The target is a YfcL family protein from Alteromonadaceae. Its binding site combines a helical surface with the loop at the C-terminal end of the chain.

Target sequence: MSHQQLEAFIQQAESQLDSVVDTGTDDELFIAGYLHGHFSLVVSQALSSEQASIETLDKLLCANLDSAFAQKELEPEDQQKVLLLWQSLVNNPSS

Starting antibody Fv: VH: QVQLVQSGAEVKKPGASVKVSCKAFGYTFTDYPIHWVRQAPGQGLEWVGWINPNSGNTNYAQKFQGRVTMTRDTSISTAYMELSRLRSDDTAVYYCARFEPSKVALGIWGQGTMVTVSS VL: DIQMTQSPSSVSASVGDRVTIACRASESITIMLNWYQQRPGKAPQLLIYAASNLESGVPSRFSGSGSGTDFTLTINSLQPEDFATYYCQQSMGGRWTFGGGTKLEIK

The two are predicted to dock like this:
């Protein structure tokens, strides 16, 4: 059950992130691209985990982003935008 | 102006059901999830759940699973929350609120609907 | 579900005072913490989102801070209109929860 929900969520999230390419401002494209890159790094790990769920994906991505933010690649304002975008996807699933 | 307008106060007996409406104005109703939050007299805020008006998908707090049903009618930009098998501790003001995707927060609130459950 | 513990439950203060309200999450919520103000007889209003961002129209005497599990709302130079109850609320994941509230009373 949760594995199927995870696969559906991943497809939805990728679609929403991809749509920013066509309709987003330059800032929105940057934030979405950054999130999408880190999301892609953890998707296969979440799918192959023993507890393949949206919750597992969320925890993996947040840990990955925390590590990336520690490297100071983004200003704090942009770090917040990345986290807000991610939680917007988790809390507003389109169907 | 963006606003949410809720139905009027309700008085119910234990065991009955109540259905509260929340009509959206001034924005595209299907673009924003609607959350429901309640507040018993003199008490704090309690999250009930949300509905995505575009898909009809819902998510309920565990406490309300099996007793709450959230629906919508997109033709009249209205969300509904129905609570069944009412008991006295369901007496509360019920708020609808709009989810703000850029903030991940509730930015626009209805005026509230008082639901009183008494024998 | 993530439990939110808010303290104090009430505080009495004078106009011009600095007031600090704490909110603790039972597990990390990163920056996903909102603050709401509720004046007597009114619906709540969003005050601060994502721990530290002021909602439009909110006076700069309000500020929020924190990440992870520990968060703070601060009101500098308290005004009479700040008499209200304040709620923290986590928006991490799929099921949201509120803190118990802090009632701010003017002496």

Binder residues are marked HC for the heavy chain or LC for the light chain, and numbering runs sequentially along each chain. All structures and binding outcomes here are computed predictions, not measurements.

At the start, the light chain covers much of the helical surface, while the heavy chain mostly meets the target's tail, from Asn92 onward. Both reach target Asn91, where the helix ends. Each trial makes two edits to the parent sequence, meaning the best design so far.

## Trial 1: HC F99T and LC S91Q

The predicted change for HC F99T with LC S91Q is a large decrease in binding. In the parent sequence, HC Phe99 rests against target Asn91 and Asn92, and LC Ser91 makes a backbone hydrogen bond with that same Asn91. The variant cannot be placed reliably on the target. Threonine may supply too little packing surface, or glutamine may crowd the helix end.

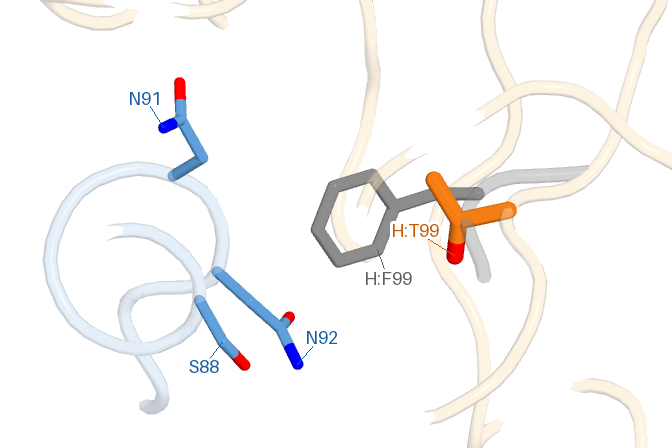
HC F99T overlaid on the parent pose near target Ser88, Asn91 and Asn92, with the old side chain gray, the new one orange and the target blue. In every panel, a dashed line is a polar contact in that particular model; a bond that most other predictions lack is treated as absent in the text.

## Trial 2: LC I31F and LC M92L

With LC I31F and LC M92L, the modelled interface is far worse. LC Ile31 originally touches target Gln80 and Leu83, while LC Met92 reaches target Cys62. No dependable complex emerges after the edits. A phenyl ring could be too bulky for the first contact, and branched leucine may lack methionine's flexible reach.

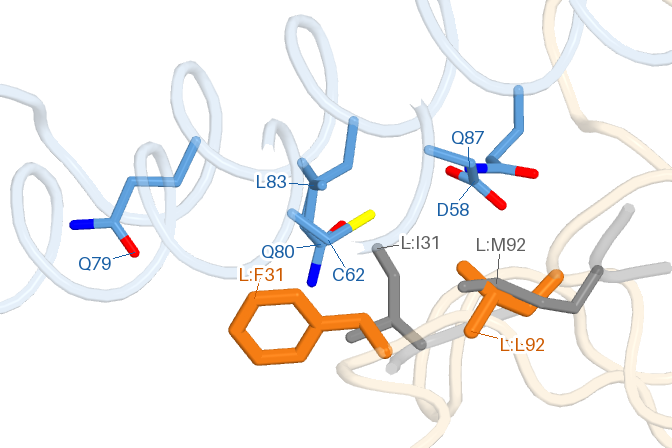
LC I31F and LC M92L with target Cys62, Gln80, Leu83 and their neighbors.

## Trial 3: HC P101L and LC G93N

Binding after HC P101L and LC G93N is predicted to be weaker. Beforehand, HC Pro101 only grazes target Ser88 and Asn92, whereas LC Gly93 makes backbone hydrogen bonds with target Gln87 and Asn91. The new contacts are uncertain. Proline restricts a backbone and glycine permits unusual turns, so either replacement could reshape its loop.

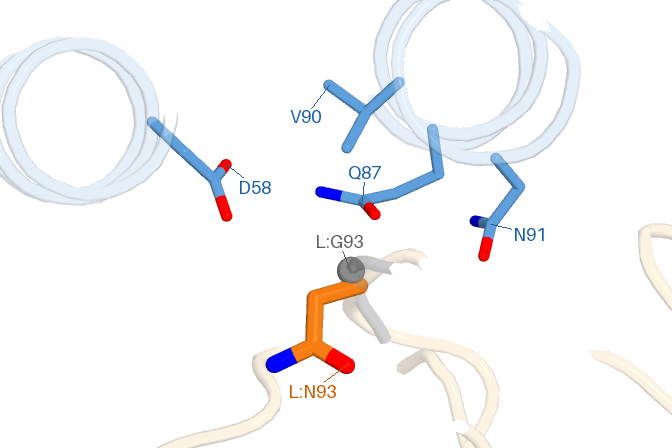
LC G93N with target Asp58, Gln87, Val90 and Asn91.

## Trial 4: HC N52I and LC S52Q

The HC N52I, LC S52Q variant is computed to be a much weaker binder. In the parent sequence, HC Asn52 hydrogen-bonds to target Asn92 and the backbone of target Pro93, while LC Ser52 hardly reaches target Gln80. The variant has no trustworthy placement, but isoleucine's side chain cannot make those bonds, which may contribute to the loss.

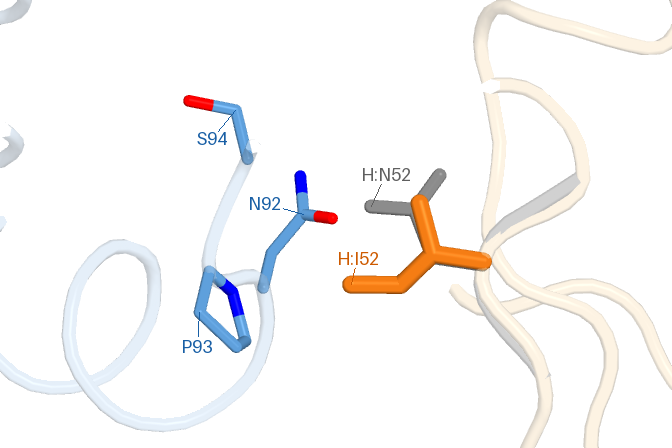
HC N52I overlaid on the parent pose beside target Asn92, Pro93 and Ser94.

## Trial 5: HC S102R and LC I31L

HC S102R and LC I31L are expected to leave the antibody binding far less tightly. HC Ser102 had skimmed target Leu84, and LC Ile31 had fitted against target Gln80 and Leu83. The binding geometry is now unresolved. Arginine's bulk and positive charge may be unwelcome, or leucine's different branching may spoil the fit.

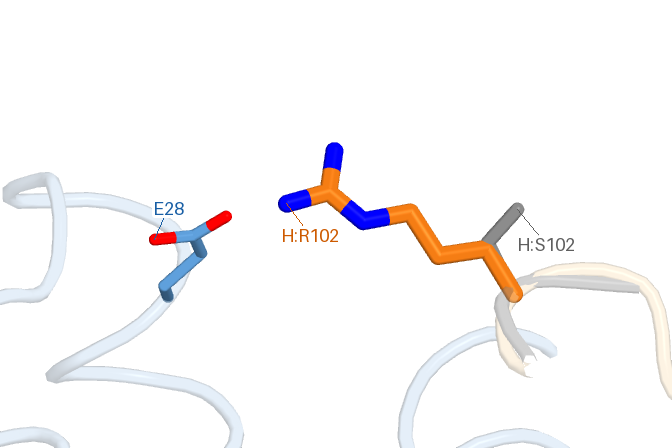
HC S102R overlaid on the parent pose near target Glu28.

## Trial 6: HC N52Y and HC V104D

After HC N52Y and HC V104D, the interface is modelled as much less stable. The edits remove the HC Asn52 amide that bonds to the tail and the HC Val104 side chain that nestles against target Leu84, Gln87 and Ser88. No convincing arrangement replaces these contacts. Burying aspartate's charge beside a leucine is likely costly, and tyrosine may also fit poorly.

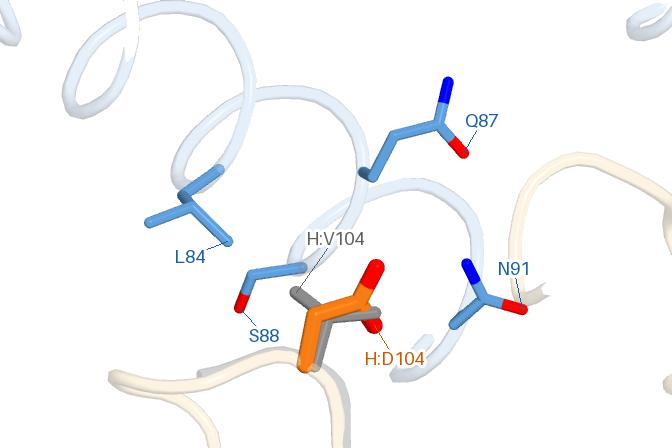
HC V104D overlaid on the parent pose against target Leu84, Gln87, Ser88 and Asn91.

## Trial 7: HC V104A and LC I29L

For HC V104A with LC I29L, predicted binding falls sharply. LC Ile29 has no lasting target contact in the parent sequence, while HC Val104 sits on the helix. The variant's contacts cannot be assigned. Alanine may be too small to fill valine's space, although the light-chain edit could disturb its own loop.

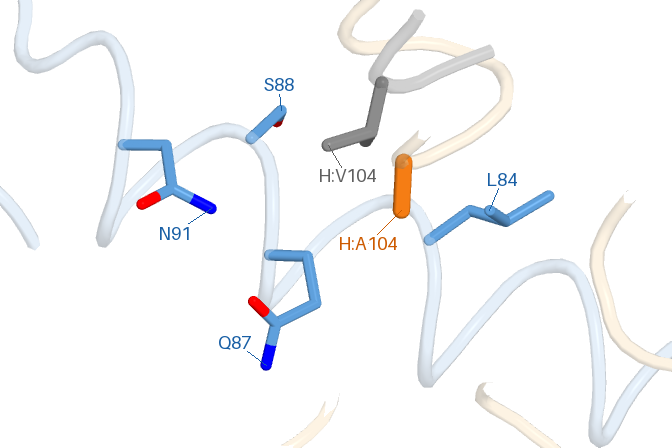
HC V104A with target Leu84, Gln87, Ser88 and Asn91.

## Trial 8: HC N57Y and LC M32I

With HC N57Y and LC M32I, the modelled interface is better than that of the parent sequence. HC Asn57 had hydrogen-bonded to target Ser95, and the tyrosine instead lies against target Pro93. LC Met32 had touched target Leu84 and Gln87. The isoleucine keeps the Gln87 contact, which LC Met92 now shares.

Aromatic rings pair well with proline, a plausible source of the gain, though the two edits are not separated. Both are carried forward.

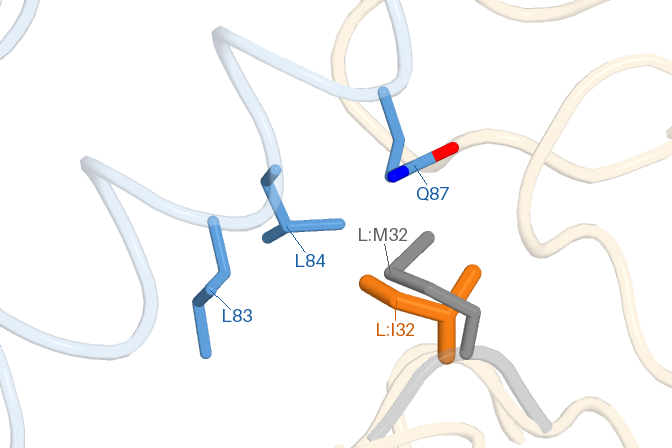
LC M32I with target Leu83, Leu84 and Gln87.

## Trial 9: HC P33N and HC F99Y

Binding after HC P33N and HC F99Y is predicted to be much weaker. In the parent sequence, HC Pro33 meets target Asn92 and HC Phe99 meets target Asn91. The variant finds no reliable position. There may be no room for tyrosine's extra hydroxyl, but this pair alone cannot tell us which edit is responsible.

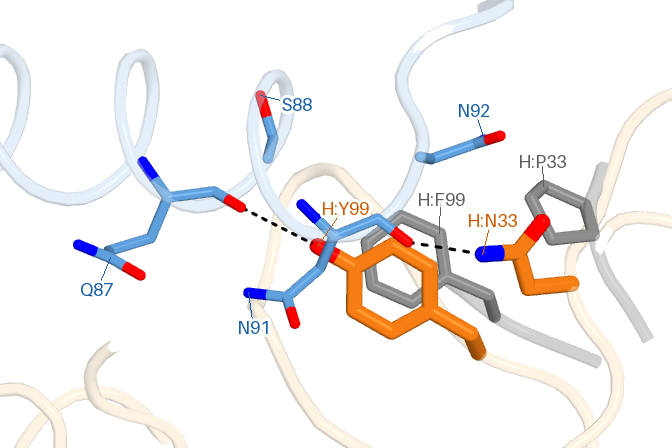
HC P33N and HC F99Y with target Gln87, Ser88, Asn91 and Asn92.

## Trial 10: HC Y57N and HC F99L

The HC Y57N, HC F99L variant is computed to be a far weaker binder. Two rings disappear together: HC Tyr57 from target Pro93, and HC Phe99 from target Asn91. Where their replacements sit is unclear. Restoring asparagine undoes an accepted edit, and leucine, though hydrophobic, may not reproduce phenylalanine's broad, flat face.

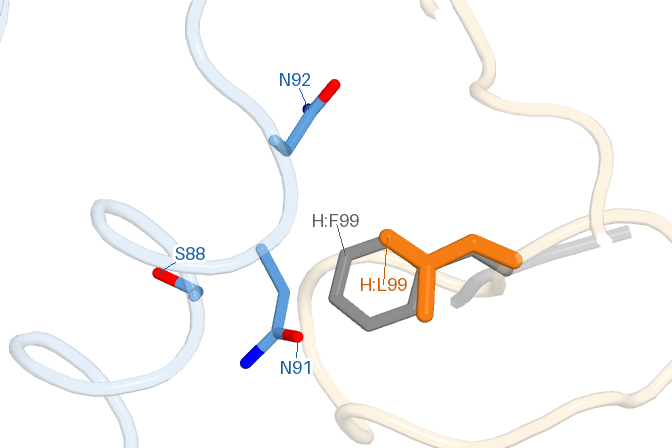
HC F99L with target Ser88, Asn91 and Asn92.

## Trial 11: LC I32V and LC N53S

LC I32V and LC N53S are expected to leave the antibody binding less tightly. Valine still touches target Gln87, as isoleucine did, but serine gives up the marginal contact of LC Asn53 with target Gln80. Elsewhere, a salt bridge between LC Glu27 and target Lys59 is lost. Shortening both side chains may shift how the light chain sits.

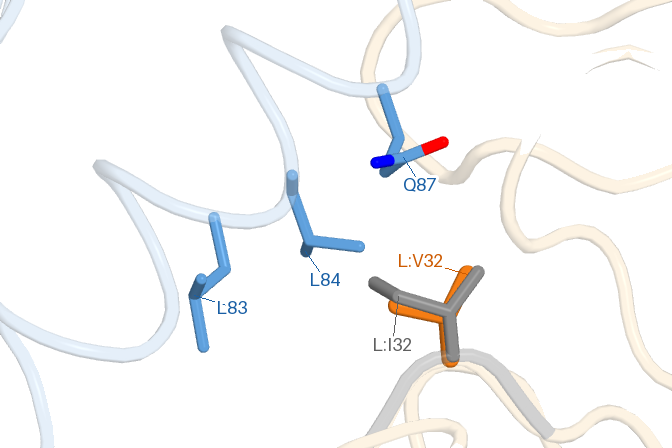
LC I32V with target Leu83, Leu84 and Gln87.

## Trial 12: LC A50L and LC G93N

After LC A50L and LC G93N, the interface is modelled as far less stable. LC Ala50 had lain against target Leu84, and LC Gly93 had made backbone hydrogen bonds with target Gln87 and Asn91. No clear binding mode remains. Both positions may need small residues. LC G93N has now featured in two setbacks, though never alone.

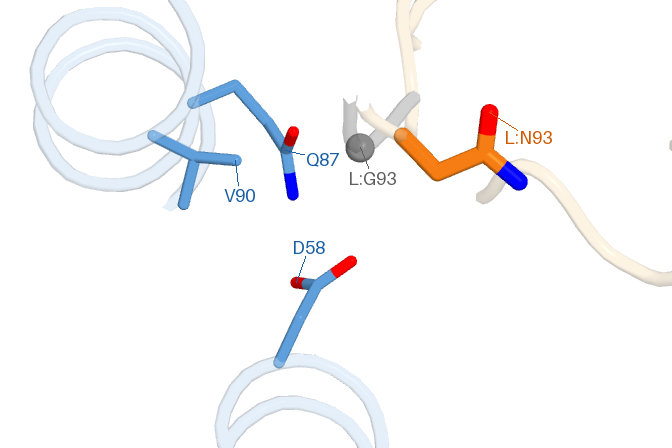
LC G93N overlaid on the parent pose near target Asp58, Gln87 and Val90.

## Trial 13: HC P33N and HC W50Y

The predicted change for HC P33N with HC W50Y is an increase in binding. Where proline simply touched target Asn92, HC Asn33 hydrogen-bonds to it and to the backbone of target Asn91. HC Tyr50 only brushes target Asn91 and Pro93, which the larger tryptophan had pressed against.

The new polar bonds may outweigh the reduced packing. HC P33N also appeared in trial 9, so the loss there more likely reflects HC F99Y or that particular combination. HC P33N and HC W50Y join the parent sequence.

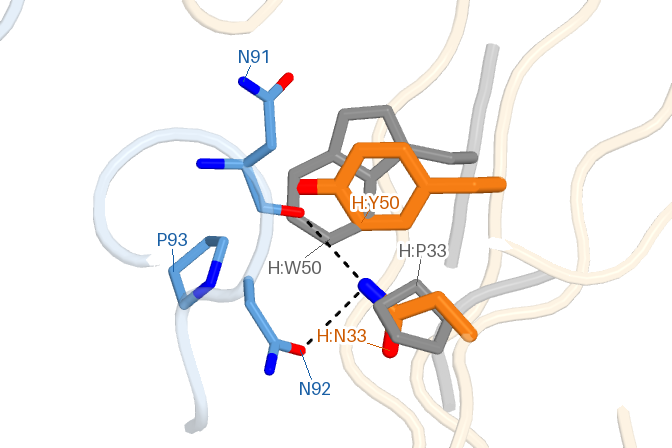
HC P33N and HC W50Y with target Asn91, Asn92 and Pro93.

## Trial 14: HC V104Q and LC W96S

With HC V104Q and LC W96S, the modelled interface is much worse. In the parent sequence, HC Val104 contacts target Leu84, Gln87, Ser88 and Asn91, and LC Trp96 both touches and hydrogen-bonds to that asparagine. The variant's placement is uncertain. Glutamine may be too long and polar for valine's niche, and serine too short to replace an indole ring.

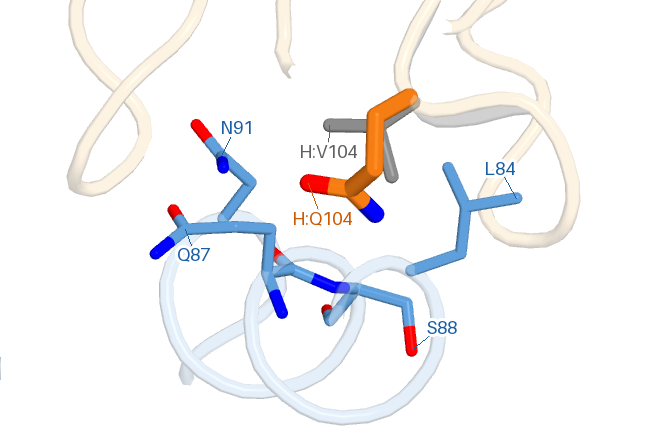
HC V104Q overlaid on the parent pose against target Leu84, Gln87, Ser88 and Asn91.

## Trial 15: HC V104H and LC S91Q

Binding after HC V104H and LC S91Q is predicted to be far weaker. Both edits enlarge residues next to target Asn91, which HC Val104 touches and LC Ser91 holds through a backbone hydrogen bond. Crowding is a reasonable inference, although there is no dependable structure to confirm it.

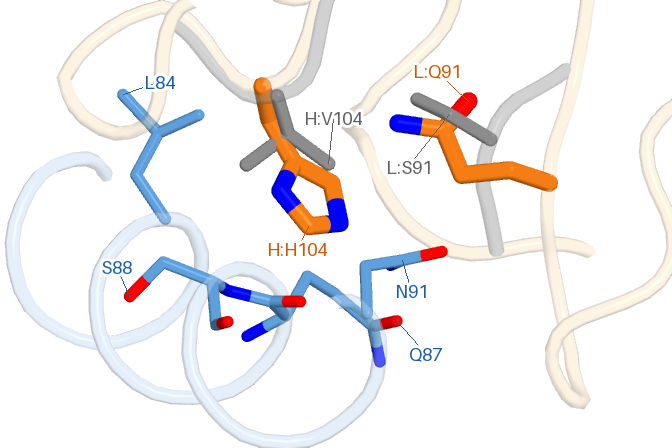
HC V104H and LC S91Q overlaid on the parent pose near target Leu84, Gln87, Ser88 and Asn91.

## Trial 16: HC N54S and HC S102E

The HC N54S, HC S102E variant is computed to be a stronger binder. Before and after, HC position 54 has no persistent target contact and HC position 102 merely skims target Leu84, so their own contacts do not explain the result. Elsewhere, HC Tyr50 settles onto target Pro93 and HC Ser55 onto target Ser94, suggesting an indirect adjustment of the loop. Both edits are kept.

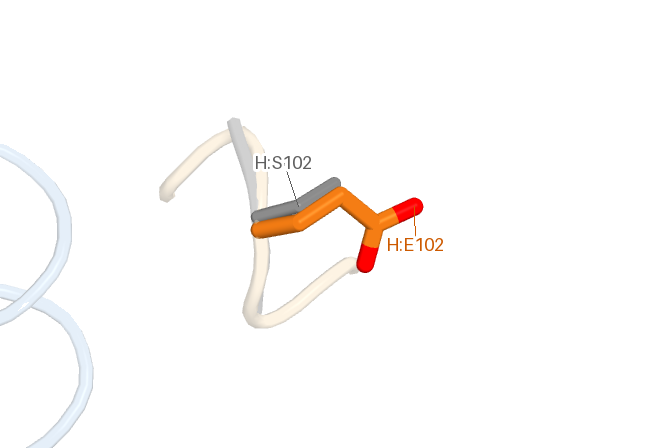
HC S102E, with no target residue close enough to be drawn.

## Trial 17: LC N53L and LC W96S

LC N53L and LC W96S are expected to leave the antibody binding less tightly. Leucine touches target Gln80 but cannot keep the hydrogen bond made there by LC Asn53. Serine loses both the packing and the hydrogen bond of LC Trp96 with target Asn91, and HC Tyr50 loses its packing against target Pro93. Any of these losses could contribute.

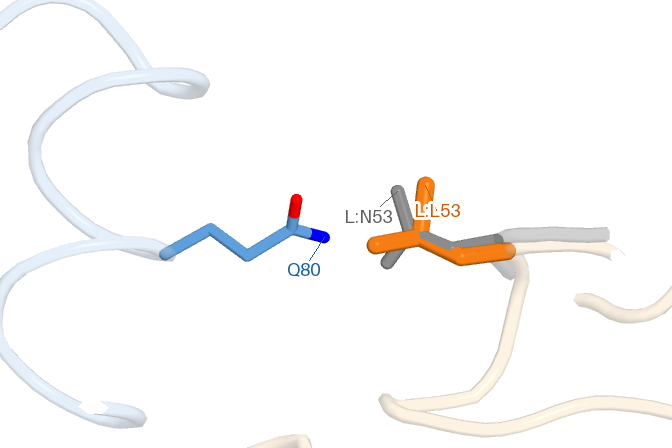
LC N53L beside target Gln80.

## The resulting design

The overall best is the design from trial 16, carrying HC P33N, W50Y, N54S, N57Y and S102E together with LC M32I. Its predicted binding is far better than that of the starting design, with moderate confidence in the modelled interface.

Final sequence: VH: QVQLVQSGAEVKKPGASVKVSCKAFGYTFTDYNIHWVRQAPGQGLEWVGYINPSSGYTNYAQKFQGRVTMTRDTSISTAYMELSRLRSDDTAVYYCARFEPEKVALGIWGQGTMVTVSS VL: DIQMTQSPSSVSASVGDRVTIACRASESITIILNWYQQRPGKAPQLLIYAASNLESGVPSRFSGSGSGTDFTLTINSLQPEDFATYYCQQSMGGRWTFGGGTKLEIK

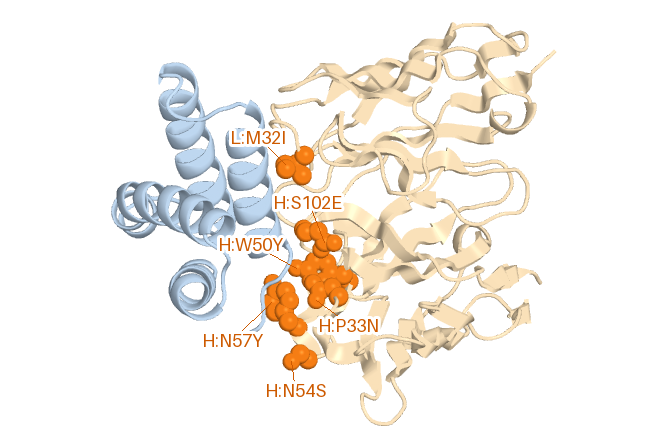
The final complex, with the target pale blue, the binder pale orange and side chains that differ from the start as orange spheres.

What does this target want from a binder? Since every edit came in a pair, preferences at single positions remain inferences. The predictions favor enclosing target Asn91 with aromatic side chains, HC Phe99 and LC Trp96, supported by backbone hydrogen bonds from LC Ser91 and LC Gly94. At the helix end and along the tail, they favor small polar partners (HC Asn33, Asn52 and Ser55), with the rings of HC Tyr50 and HC Tyr57 against target Pro93.

On the helical surface, the models favor closely fitted nonpolar side chains: valine at HC 104, isoleucine at LC 31 and 32, alanine at LC 50 and methionine at LC 92. Polar contacts complete the interface, with LC Asn53 at target Gln80, LC Gly93 at target Gln87 and LC Glu27 at target Lys59.

The predictions argue against replacing HC Phe99 even conservatively, making HC Val104 smaller, bulkier or charged, shrinking LC Trp96, removing the amides of HC Asn52 and LC Asn53, or enlarging LC Ala50, Ser91 or Gly93.